# Fitting a helical minibinder to a Chlamydiota N-acetyltransferase domain

A tyrosine on a target loop, flanked by a proline and an arginine, was the landmark of this site, and the starting minibinder met it with both its first and fourth helices. The target was an N-acetyltransferase domain-containing protein from Chlamydiota.

Target sequence: MNLETDFDIRYSTMDDFRYLKEWFTDERAVDDYPFSEKEKEEALKNWIGFSKFKASLTGLLGDAPVAIGTLFLMPYRKVAHHCSFYLMVDPKYRRQGIGTMMVKNLINLAKTRFRLEAVHVEVFEPSGLIPILKKLHFVEIIRQQNFVKVHGESRARLVWEVRT

Starting binder, 80 residues: MMTPPDIMHKLFRKGMKAMFLLIEINLKMKELAEMPPEDRAELIAEIKKVMEKLQARYGSMLPEQKAELEELKKELKEYE

Backbone model:
């Protein structure tokens, strides 16, 4: 598959929940997110629920869904010019530039459809997302050392921001 | 200041249904502000319907969600 010619984007639907469930089958998938395995199914339903606002994008290689990225719009007017996002790339398709393409499209969605002024993302260090964030001009605005513990090891919680 | 991820942490555990309704109202209010006054009546009615859905679950809303609904009601009256 050629990423430049075969990669496409569509708005997610609620049916795309099945792809999130599939990609989160690995028990280690929740390690990079603030929800536990016990909380996973409800969290994924809430995640894909933002598709109702056309705030969620599904990445395709050919006909195959390979990623879902979703803007989380804010419910409070005083901060509604900001958003955050989640991104999940099918583990089998990682390190092929799909994450970069997805984040580029999420930034564009935030800017053009929702006219937002900033996009945030939470990251637990170390993370493969960090190189993508640096490349796309996000800046680290919050660092909480040893904030989360995963399998007995402490990880920093970061928040990165890009102005749109 | 609280970041968007901090806000989502709290809401993913409690208050998600009210959150979606508040987001819907916010998007409709933004659209309303861009409309000529003569075209607003139908959208105002739609916003009021969403506010009724939110009011029906008032008892299960977080305090900050309740406060937000009350502010939106005041703001909507300014368009009427």
């Amino acid at each position: 598959m050629n990423l430049e010619t075969d990669f496409d984007i569509r708005y997610s639907t609620m049916d795309d929940f099945r792809y999130l469930k599939e990609w989160f089958t690995d028990e280690r998938a929740v390690d990079d997110y603030p929800f536990s395995e016990k909380e996973k199914e409800e969290a994924l339903k809430n995640w894909i629920g933002f598709s109702k606002f056309k705030a969620s994008l599904t990445g395709l290689l050919g006909d195959a869904p390979v990623a879902i990225g979703t803007l989380f719009l804010m419910p409070y007017r005083k901060v509604a010019h900001h958003c955050s996002f989640y991104l999940m790339v099918d583990p089998k398709y990682r390190r092929q530039g799909i994450g970069t393409m997805m984040v580029k499209n999420l930034i564009n969605l935030a800017k053009t459809r929702f006219r937002l002024e900033a996009v945030h993302v939470e990251v637990f260090e170390p993370s493969g997302l960090i190189p993508i964030l640096k490349k796309l001009h996000f800046v680290e605005i919050i660092r909480q050392q040893n904030f989360v513990k995963v399998h007995g090891e402490s990880r920093a919680r970061l928040v990165w921001e890009v102005r749109t | 200041m609280m970041t968007p991820p901090d806000i989502m942490h709290k809401l993913f555990r409690k208050g998600m249904k009210a959150m979606f309704l508040l987001i819907e109202i916010n998007l409709k209010m933004k659209e309303l502000a861009e409309m000529p006054p003569e075209d607003r009546a139908e959208l105002i009615a739609e916003i009021k319907k969403v506010m009724e859905k939110l009011q029906a679950r008032y008892g299960s809303m977080l305090p900050e969600q309740k406060a937000e609904l009350e502010e939106l009601k005041k703001e909507l009256k300014e368009y009427e």

That tyrosine was target Y76. Binder helix 2 lay along a neighboring hydrophobic patch formed by target F50, F53, L73 and P75. The structures and binding effects below were all computed, so they are plausible estimates rather than measurements.

## Trial 1: P4I and I23V

Together, P4I and I23V were predicted to be helpful. In helix 1, isoleucine kept proline's contacts with target M74, H82, C83, S84 and H120 and also reached V79. In helix 2, the shorter valine gave up target F50 but stayed against F53, L73 and P75. Better filling around position 4 may explain the gain, though neither mutation was tested alone. This design became the current lead.

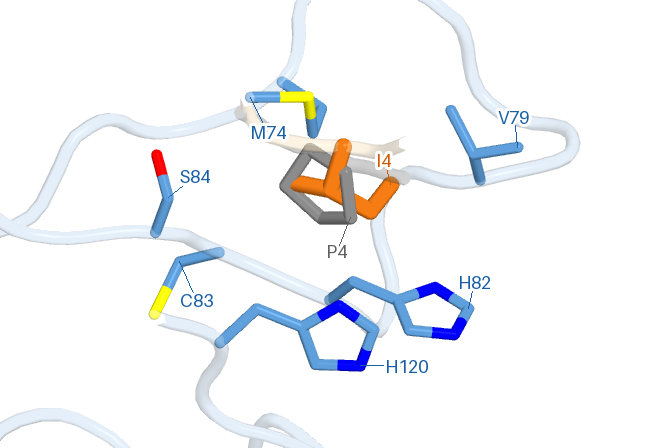
P4I, with the old side chain gray, the new one orange, and target M74, V79, H82, C83, S84 and H120 blue. These views use one predicted model apiece and draw its polar contacts as dashes; the text goes by what most predictions agree on, which may be fewer bonds.

## Trial 2: F20L and L27F

With F20L and L27F in helix 2, predicted affinity fell sharply. Binder F20 had covered target G49, F50 and F53, whereas leucine reached only F50. At position 27, phenylalanine kept target F114 but also lost F53. Uncovering that aromatic ring probably cost more than a new salt bridge from binder E24 to target K52 returned, and the pair was dropped.

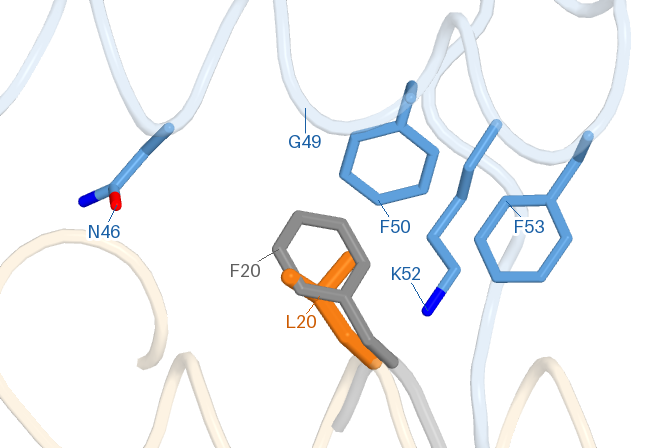
F20L beside target N46, G49, F50, K52 and F53.

## Trial 3: L11N

L11N, in helix 1, gave a better predicted binder. Leucine had rested against target P75, while asparagine hydrogen-bonded to Y76. A tyrosine offers polar groups as well as a ring, so a small amide plausibly suited this spot better than a hydrocarbon. The mutation was carried forward.

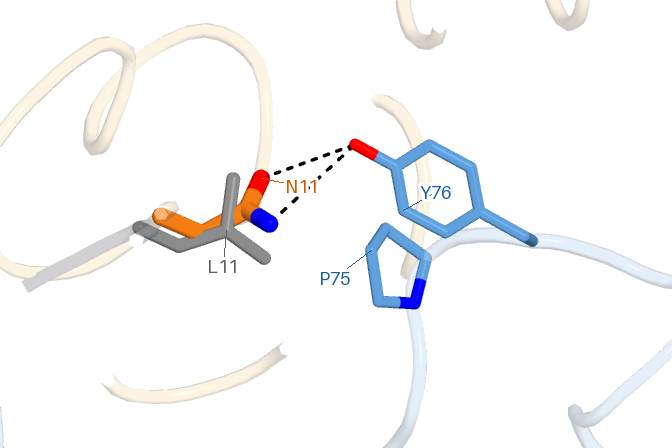
L11N next to target P75 and Y76.

## Trial 4: T3Y and M29Y

The combination of T3Y and M29Y scored below the current lead. In the binder's N-terminal loop, T3 had touched target I142 and hydrogen-bonded to R157, but tyrosine only grazed R157. Binder Y29, in helix 2, made fuller contact with target R77 than methionine had, while the bond from binder N11 to target Y76 disappeared. The lost hydrogen bonds may have outweighed the added packing, and neither mutation was kept.

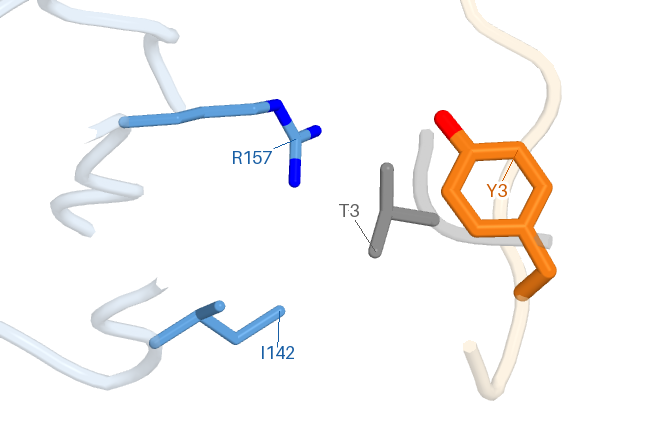
T3Y with target I142 and R157.

## Trial 5: T3E

T3E alone was computed to be strongly unfavorable. Glutamate formed a salt bridge with target R157 but lost I142, and binder I4 and P5 lost target V79 and V159, respectively. As in the previous trial, a larger side chain seemed to fit this corner less well than compact threonine, even with a complementary charge. T3 stayed.

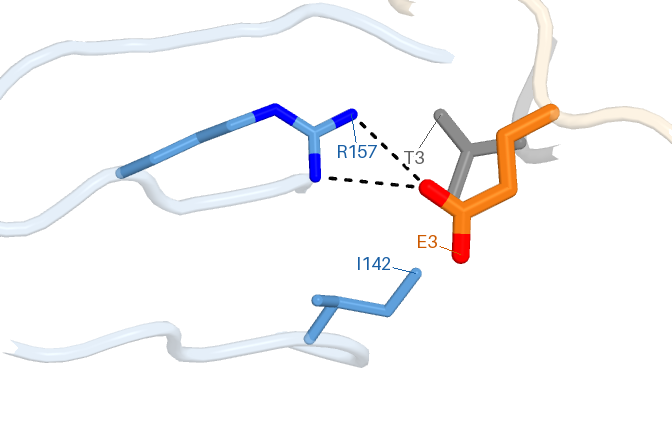
T3E near target I142 and R157.

## Trial 6: F12M and K14E

Predicted affinity rose with F12M and K14E, both in helix 1. Methionine retained target N46, F50 and F72, giving up W47 and a backbone hydrogen bond to N46. Position 14 had no consistent target contact before or after. Elsewhere, binder N11 settled against target Y76, and binder E68 gained a salt bridge to target R77. Flexible methionine may have let the binder seat better, but its share could not be separated from that of K14E. Both joined the current lead.

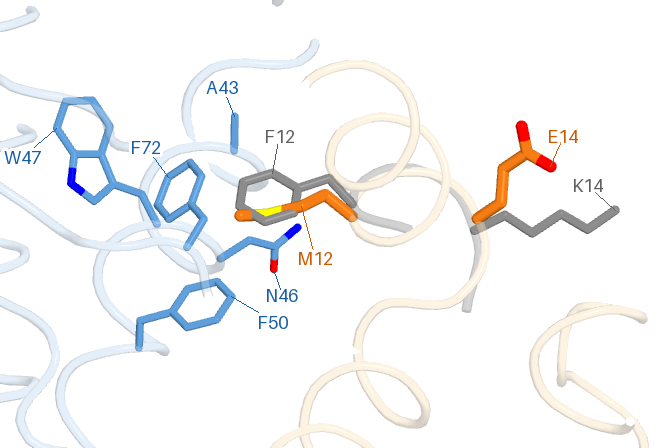
F12M and K14E, shown with target A43, N46, W47, F50 and F72.

## Trial 7: E64D and E68D

E64D with E68D, in helix 4, made a much poorer predicted binder. Both glutamates had lain against target Y76, and binder E68 had also held target R77 through a salt bridge and a hydrogen bond to its backbone. The aspartates merely brushed the loop. Since charge was unchanged, the shorter reach was the likely problem, and the glutamates were retained.

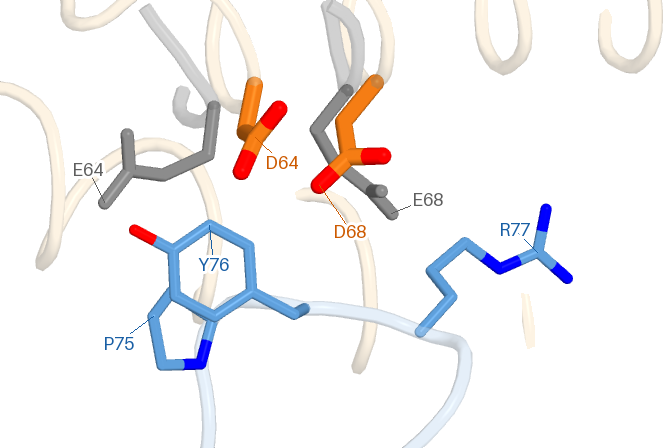
E64D and E68D by target P75, Y76 and R77.

## Trial 8: L62I

L62I, in a binder loop, was predicted to be very harmful and was discarded. Either side chain made only marginal contact with target Y76, so the local contacts did not explain the result. Salt bridges from binder R13 to target E39 and from binder E68 to target R77 vanished, perhaps because beta branching altered the loop.

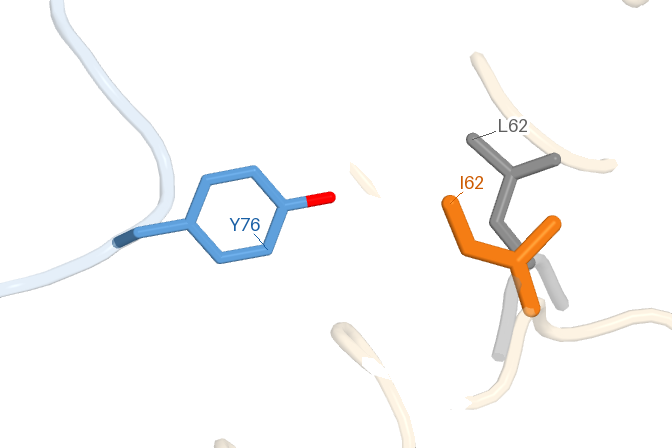
L62I and target Y76.

## Trial 9: F20V and E71Y

F20V plus E71Y was predicted to be harmless, scoring about level with the current lead. Valine lost target N46, G49 and F50, but kept F53 and added K52. In helix 4, tyrosine leaned on target R77, which glutamate had hardly reached. Keeping F53, unlike in trial 2, may have limited the damage, or the tyrosine may have compensated. The current lead was unchanged.

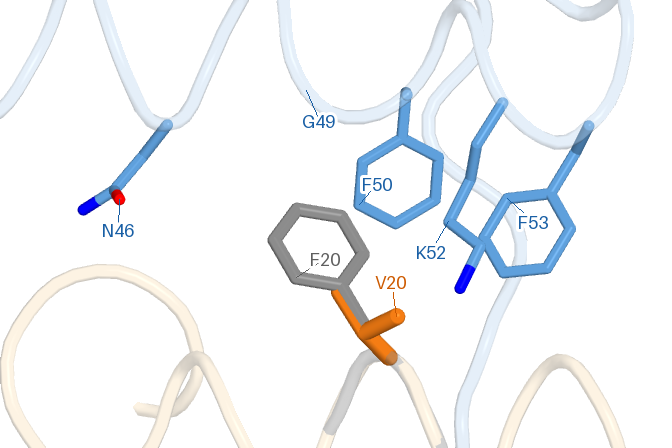
F20V among target N46, G49, F50, K52 and F53.

## Trial 10: M12K

M12K scored far below the current lead. Methionine had nestled against target N46, F50 and F72, but lysine found no stable partner. The binder shifted, and its T3 lost target I142 and R157. This largely aromatic patch had accommodated phenylalanine and methionine, so the cost of burying a charge was the probable cause. M12 remained.

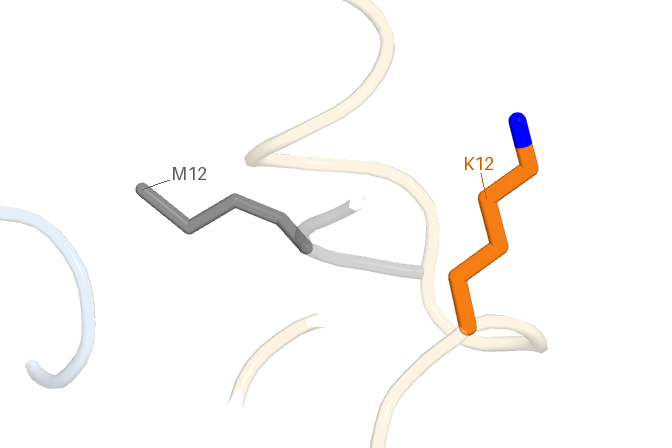
M12K, with the old binder overlaid on the new pose and no target residue near enough to draw.

## Trial 11: H9R

H9R, in helix 1, was computed to be unfavorable. Histidine had touched target P34 and hydrogen-bonded to E122. Arginine kept P34 and formed a salt bridge with E122, but also brought its positive charge close to target R157. Repulsion there may have outweighed the new pairing, and histidine was kept.

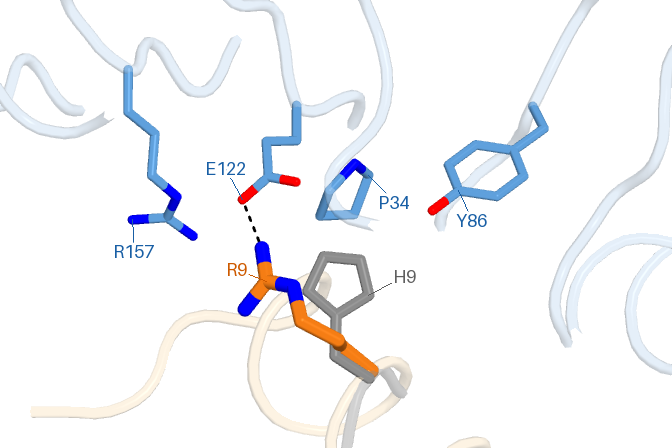
H9R with target P34, Y86, E122 and R157.

## Trial 12: I4F and V23I

Predicted affinity fell when I4F was combined with the reversion V23I. Phenylalanine met the same target residues as isoleucine: M74, V79, H82 and H120. Binder I23 regained target F50, while binder E24 lost target F53. These small changes did not clearly explain the decline, although added bulk at either position could have contributed. Neither mutation was adopted.

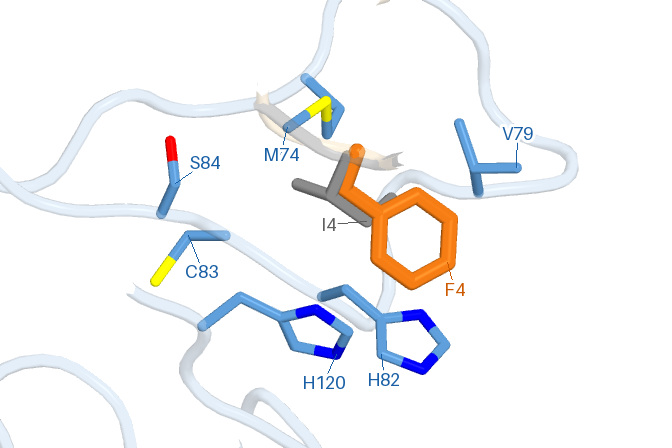
I4F amid target M74, V79, H82, C83, S84 and H120.

## Trial 13: E64F

E64F produced a far poorer predicted binder and was set aside. Like glutamate, phenylalanine contacted target Y76, but the binder moved. Its T3 lost target I142, and its I4 lost target M74 and V79. Accommodating a ring on helix 4 apparently disturbed the grip of the binder's N-terminal end.

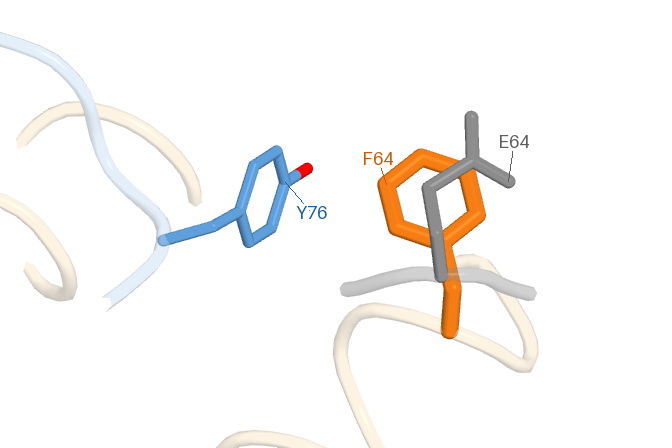
E64F beside target Y76.

## Trial 14: M8L and E64P

M8L and E64P together were computed to be highly unfavorable. In helix 1, leucine kept target F72 but traded F50 and M74 for N46 and Y86. Proline still touched target Y76, yet the pose changed and binder I4 lost target V79 and H82. Either leucine's branched shape or proline's constraint on helix 4 could have been responsible. Both were dropped.

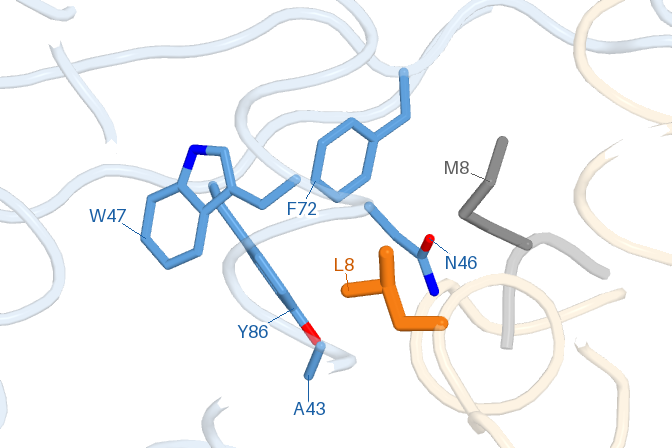
M8L, with the old binder superposed on the new pose, near target A43, N46, W47, F72 and Y86.

## Trial 15: N11D and E34Q

With N11D and E34Q, predicted affinity fell steeply. Aspartate preserved asparagine's hydrogen bond and packing with target Y76, while glutamine in helix 2 lost the salt bridge to target R115. Binder M12 also came away from target F50 and F72. The missing charge at position 34, the new one at 11, or both may have been to blame, and the current lead stood.

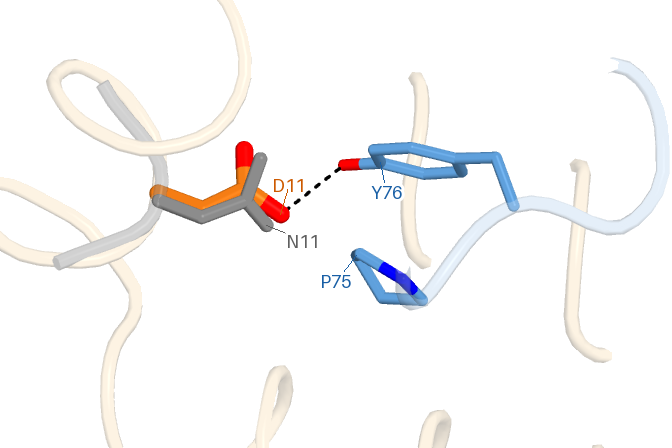
N11D alongside target P75 and Y76.

## Trial 16: V23M and E68R

The pairing of V23M and E68R was predicted to be severely harmful and was not kept. The binder could not be placed reliably, so there were no new contacts to interpret. Judging from the old ones, methionine may have crowded target F53, L73 and P75, and arginine may have repelled target R77, the former partner of binder E68.

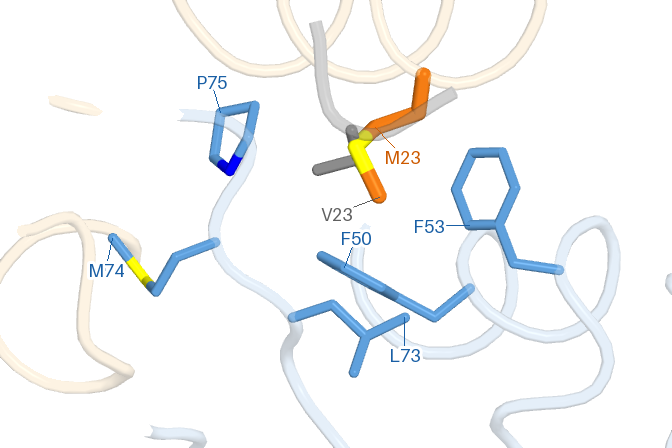
V23M with target F50, F53, L73, M74 and P75.

## The final design and what this target wants

The best design came from trial 6. It carried P4I, L11N, F12M, K14E and I23V, scored far above the start, and had a confidently predicted interface.

Final sequence: MMTIPDIMHKNMREGMKAMFLLVEINLKMKELAEMPPEDRAELIAEIKKVMEKLQARYGSMLPEQKAELEELKKELKEYE

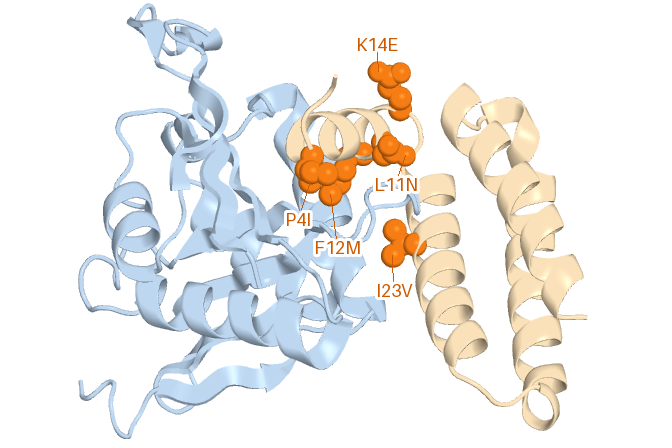
The final complex, with the target pale blue, the binder pale orange, and side chains that differ from the start as orange spheres.

At the binder's N-terminal end, the predictions favored compact T3 against target I142 and R157, and H9 bonding to target E122. They also favored hydrophobic side chains at binder positions 4, 8 and 12, covering the target from H82 and M74 across to F72 and F50, and a neutral amide at 11 for target Y76.

On helix 2, the favored designs kept target F53 covered with nonpolar residues at 20, 23 and 27, and paired binder E34 with target R115. On helix 4, they kept glutamates at 64 and 68, long enough to engage the target's Y76 and R77 loop. Several of these preferences rested on paired mutations, which left individual contributions uncertain.

The predictions disfavored larger residues at binder position 3, lysine at 12, isoleucine at 62, phenylalanine at 64, and shortening both glutamates at 64 and 68. They also went against new salt bridges that sacrificed nearby packing or placed a positive charge beside target R157.